Interviewer: A glycine in one of the target's helices leaves a bare patch of backbone among the bulky side chains of this site. The target is a Thoeris anti-defense 2-like domain-containing protein: MLSNQSFGQALYAAKLGKRISREGWNGKNMFVFQRPEDKLSLKTVVQQVKSLPQSVKDFLHVNCKNENGDAIPLEDGKPVKFGAYLCMYAADGSIVNGWLASQTDMLATDWCILD

The starting design is a 71-residue minibinder: SNMSRRERIQLRFEAALQALQHEYMRQMADELVAFVQSGNYSKEGEQAIAKRIMAKYKVKFEALEADHAAQ

How do they meet?

Designer: Two binder helices and their connecting loop cover that glycine, Gly8, its neighbours, and a second target patch around Met106 and Leu107. All structures and outcomes here are computed predictions, and real binding may differ.

Interviewer: What happens with glycine in place of the binder's Ala50, which just grazes target Leu107?

Designer: That variant comes out far behind in the prediction, with no reliable placement on the target. So little contact is at stake that the likelier cause is glycine loosening the second helix.

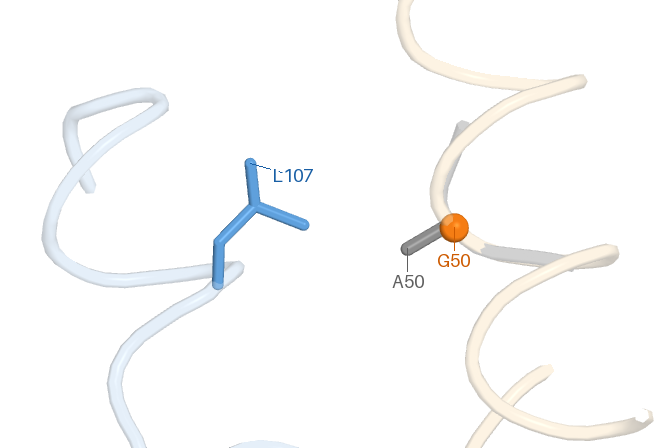
Glycine in place of Ala50, overlaid on the parent's pose near target Leu107, with the old side chain gray, the new orange and the target's residues blue. Here and below, any dashes link polar atoms that lie close in one sampled model; only those that persist from model to model count as bonds in the text.

Interviewer: And isoleucine in place of Met25, which reaches from the first helix to target Leu100, Ala101 and Met106?

Designer: It is far inferior by the score, and the binder's position becomes uncertain. Isoleucine is also hydrophobic, but it branches near the backbone and probably cannot match methionine's flexible reach.

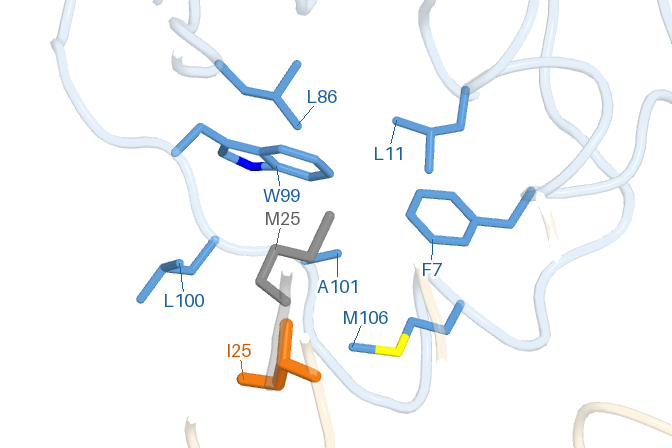
Isoleucine in place of Met25, with target residues including Leu100, Ala101 and Met106.

Interviewer: One turn along, Ala29 brushes target Leu11. What about serine in place of Ala29?

Designer: Serine comes out ahead, and this variant becomes the parent for further edits. It still only brushes Leu11. Elsewhere, binder Gln47 gains a hydrogen bond to the backbone of target Leu107, while binder Met25 loses target Leu100. The local contacts don't explain the gain.

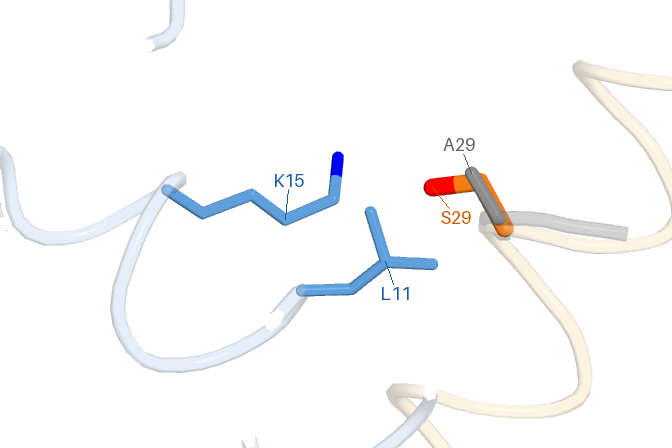
Serine in place of Ala29, near target Leu11 and Lys15.

Interviewer: How does tyrosine in place of Glu46 fare? That second-helix glutamate hydrogen-bonds to target Ser6 and the backbone of Phe7 and Gly8.

Designer: It falls far behind, without a dependable pose. A carboxylate suits the exposed backbone amides where a target helix begins, and a bulky ring presumably cannot cap them that way.

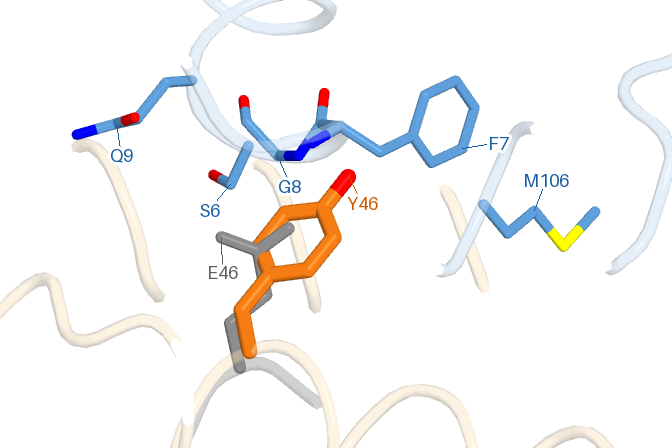
Tyrosine in place of Glu46, overlaid on the parent's pose near target Ser6, Phe7 and Gly8.

Interviewer: What about serine in place of Leu32, a first-helix residue resting on target Phe7 and Gly8?

Designer: By the score it is far inferior, and no convincing complex emerges. A small polar side chain probably leaves the space over the glycine unfilled.

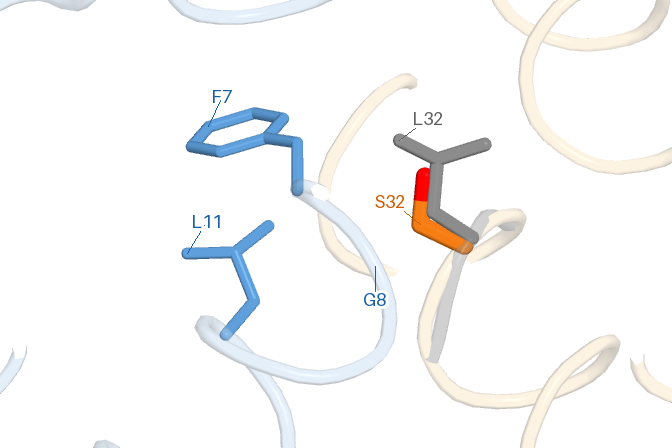
Serine in place of Leu32, overlaid on the parent's pose near target Phe7, Gly8 and Leu11.

Interviewer: On the second helix, Met54 lies against target Gln103, Met106 and Leu107. What does leucine in place of Met54 do?

Designer: It comes out behind. Leucine keeps Gln103 and Leu107 but loses Met106, probably because it is shorter. Binder Gln21 and Met25 pick up contact with target Leu100, apparently without making up the difference.

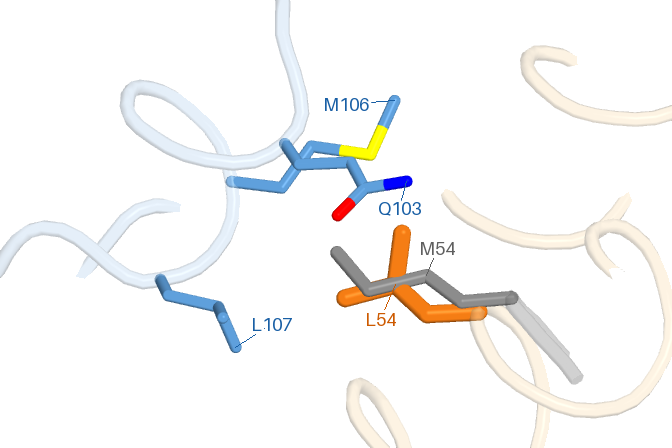
Leucine in place of Met54, beside target Gln103, Met106 and Leu107.

Interviewer: And tyrosine in place of Leu32, over target Phe7 and Gly8?

Designer: The prediction puts it far behind and cannot place the binder with confidence. The ring may be too large where the two helices approach so closely.

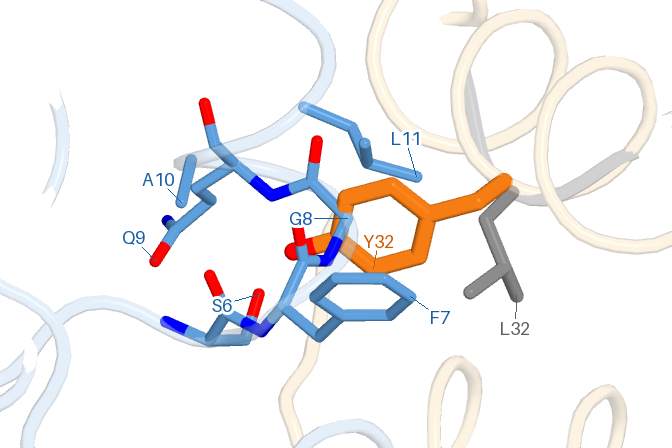
Tyrosine in place of Leu32, overlaid on the parent's pose near target Phe7, Gly8 and Leu11.

Interviewer: What about methionine in place of Leu32, against the same target pair?

Designer: That is also far inferior, again with an uncertain pose. Methionine is hydrophobic and similar in size, which suggests that leucine's branched shape matters too.

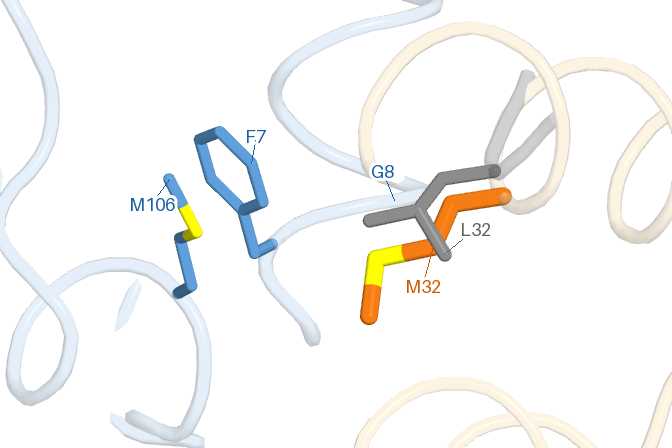
Methionine in place of Leu32, with target Phe7, Gly8 and Met106.

Interviewer: The parent's Ser29 only skims target Leu11. What happens with threonine in place of Ser29?

Designer: Threonine is superior by the score and is carried forward. It settles against Leu11, plausibly helped by its extra methyl group. Meanwhile binder Met25 trades target Met106 for Leu100, and binder Gln47 loses its hydrogen bond.

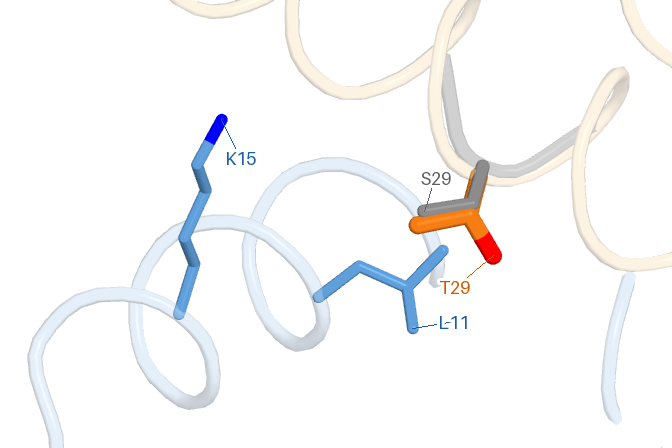
Threonine in place of Ser29, near target Leu11 and Lys15.

Interviewer: How about aspartate in place of Glu46, the residue hydrogen-bonded to target Ser6, Phe7 and Gly8?

Designer: It comes out behind the parent. Aspartate touches Ser6 and keeps hydrogen bonds to it and the Gly8 backbone, but loses the one to Phe7, though binder Gln47 regains its own. With the charge unchanged, the shorter reach is the likely cost.

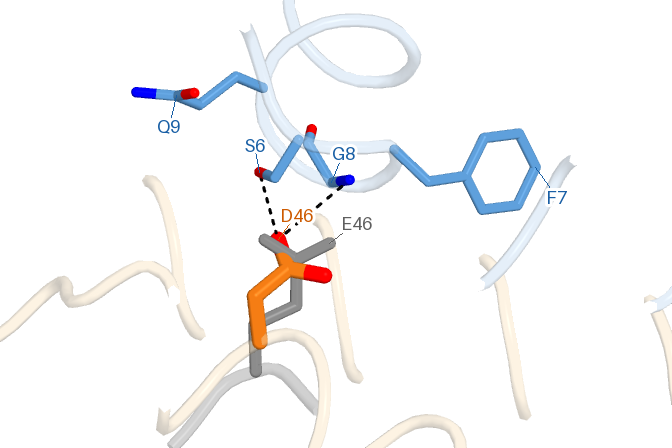
Aspartate in place of Glu46, beside target Ser6, Phe7 and Gly8.

Interviewer: And phenylalanine in place of Met54, which spans target Gln103, Met106 and Leu107?

Designer: That variant ends up far behind, with no trustworthy arrangement of the chains. A rigid ring probably cannot follow this surface as methionine does.

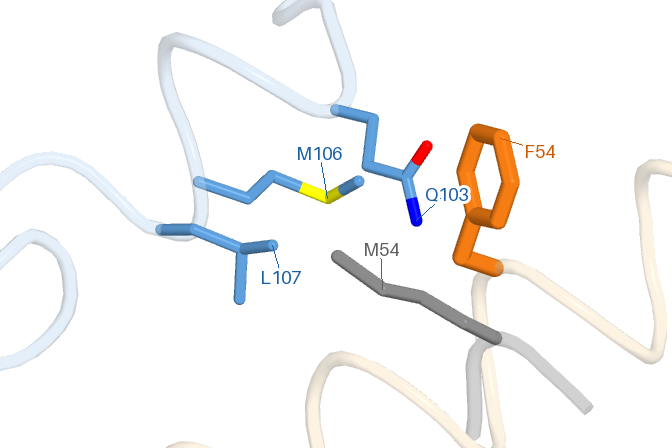
Phenylalanine in place of Met54, with target Gln103, Met106 and Leu107.

Interviewer: In this parent, Met25 touches target Phe7, Leu100 and Ala101. What about arginine in place of Met25?

Designer: It is inferior by the score. Arginine keeps Leu100 and hydrogen-bonds to the Ala101 backbone, and the bond from binder Gln47 returns, but the Phe7 contact goes. Its long stem may partly imitate methionine, while its charged tip seems ill suited to this nonpolar patch.

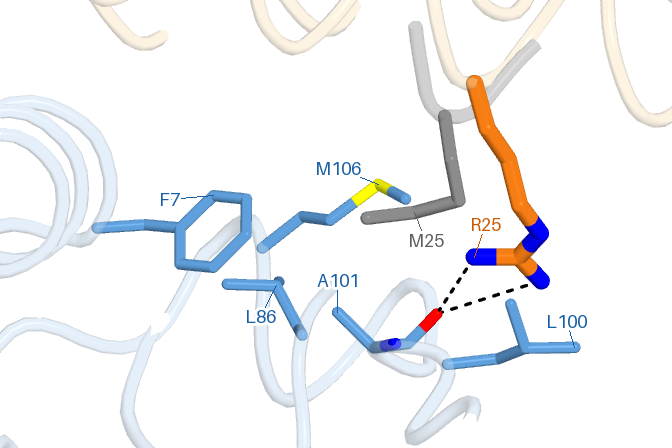
Arginine in place of Met25, near target Phe7, Leu100 and Ala101.

Interviewer: Late in the first helix, Val36 sits against target Gly8, Gln9 and Tyr12. What does leucine in place of Val36 do?

Designer: It comes out far behind, and the docking is no longer reliable. The longer side chain may push apart helices that valine lets sit close together.

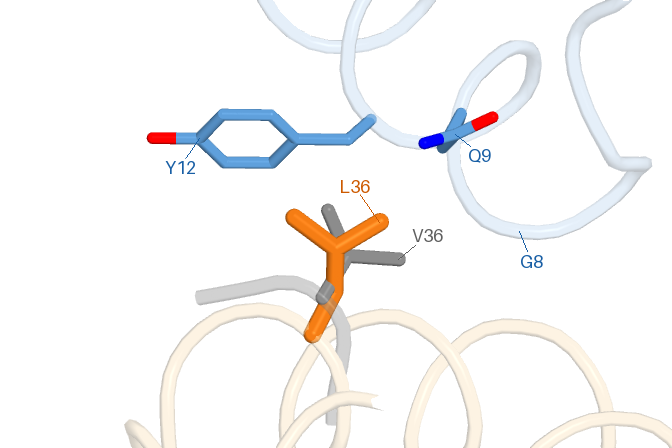
Leucine in place of Val36, with target Gly8, Gln9 and Tyr12.

Interviewer: What about leucine in place of Lys43? That lysine, early in the second helix, makes only glancing contact with target Thr109 in this parent.

Designer: Leucine comes out far ahead in the prediction, giving a new parent. It nestles against Thr109, while binder Gln47 both lies against target Leu107 and hydrogen-bonds to its backbone. A nonpolar side chain probably seats this end of the helix better. The hydrogen bond alone is an unlikely explanation, since inferior variants have it too.

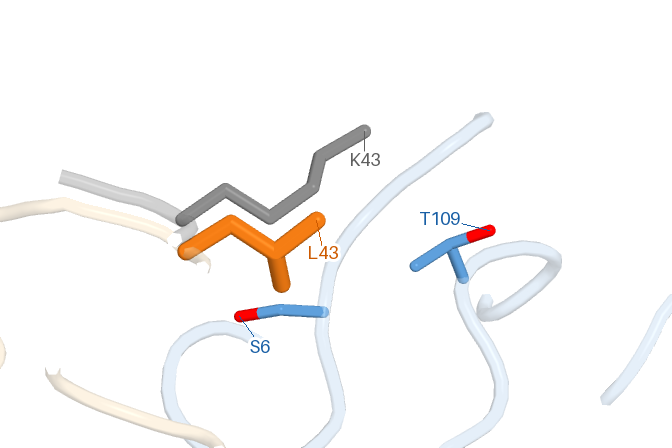
Leucine in place of Lys43, near target Ser6 and Thr109.

Interviewer: And tyrosine in place of Thr29, which leans on target Leu11?

Designer: It falls behind, although it keeps Leu11 and adds a hydrogen bond to target Gln34. The contacts don't account for that, but the ring may be awkward to accommodate.

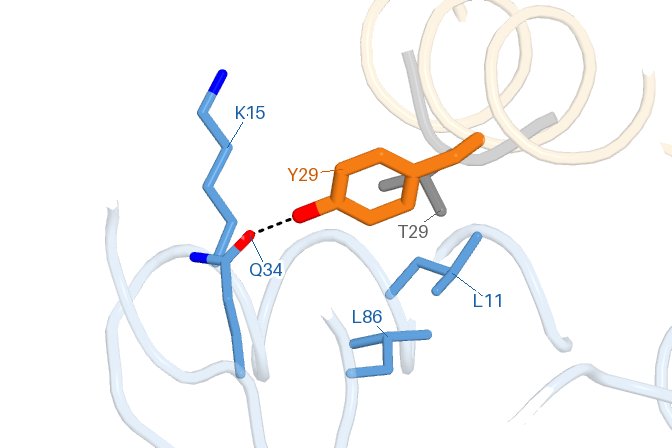
Tyrosine in place of Thr29, with target Leu11, Lys15, Gln34 and Leu86.

Interviewer: Binder Leu32 now touches target Phe7, Gly8 and Leu11. How does phenylalanine in place of Leu32 fare?

Designer: It is far inferior by the score. The ring touches the same residues, but binder Lys51 loses contact with target Leu107. The added bulk may shift how the binder sits, in keeping with a space closely fitted to leucine.

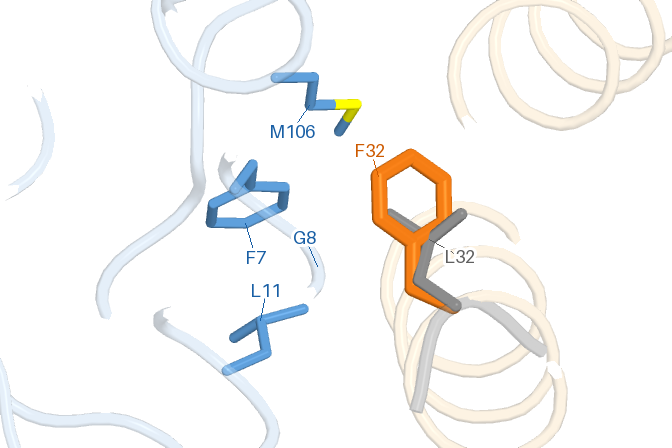
Phenylalanine in place of Leu32, beside target Phe7, Gly8, Leu11 and Met106.

Interviewer: What about valine in place of Met28, which meets target Met106 from the first helix?

Designer: It comes out about level, and the parent stays. Valine still reaches Met106, though binder Thr29 loses its packing against target Leu11. This position seems to tolerate a smaller hydrophobic residue.

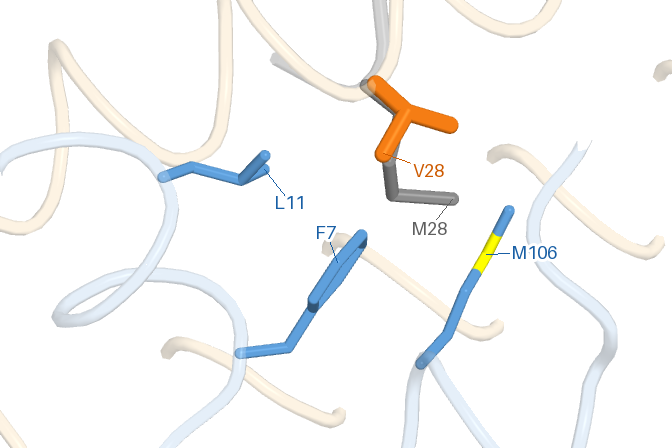
Valine in place of Met28, with target Phe7, Leu11 and Met106.

Interviewer: Which design is best overall?

Designer: The one with threonine in place of Ala29 and leucine in place of Lys43, which comes out far ahead of the start and has a confidently predicted interface: SNMSRRERIQLRFEAALQALQHEYMRQMTDELVAFVQSGNYSLEGEQAIAKRIMAKYKVKFEALEADHAAQ

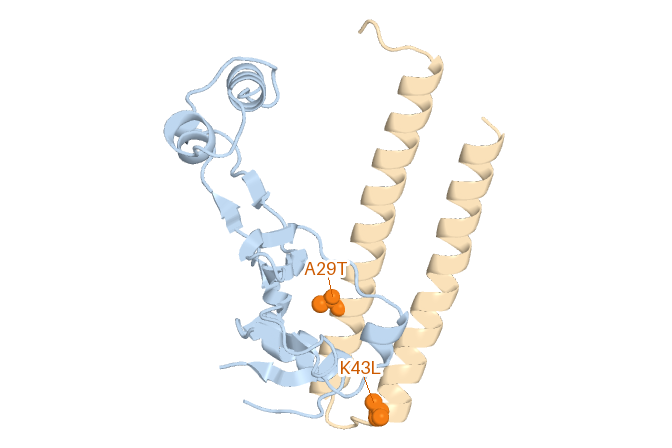
The final complex, with the target pale blue, the binder pale orange, and binder Thr29 and Leu43 as orange spheres.

Interviewer: So what does this target want from a binder?

Designer: The predictions favor closely fitted hydrophobic side chains over target Gly8, namely leucine at binder position 32 and valine at 36. They favor flexible methionines at 25 and 54 for the target's stretch from Leu100 to Leu107, and glutamate at 46 to reach target Ser6 and the backbone beyond it. Threonine suits position 29 beside target Leu11, and leucine suits 43 against target Thr109, while 28 accepts methionine or valine.

They argue against aromatic rings at binder positions 29, 32, 46 and 54, glycine at 50, and isoleucine or arginine at 25. Even conservative edits at 32, 36, 46 and 54 come out behind, so length and shape appear to matter as much as chemical class.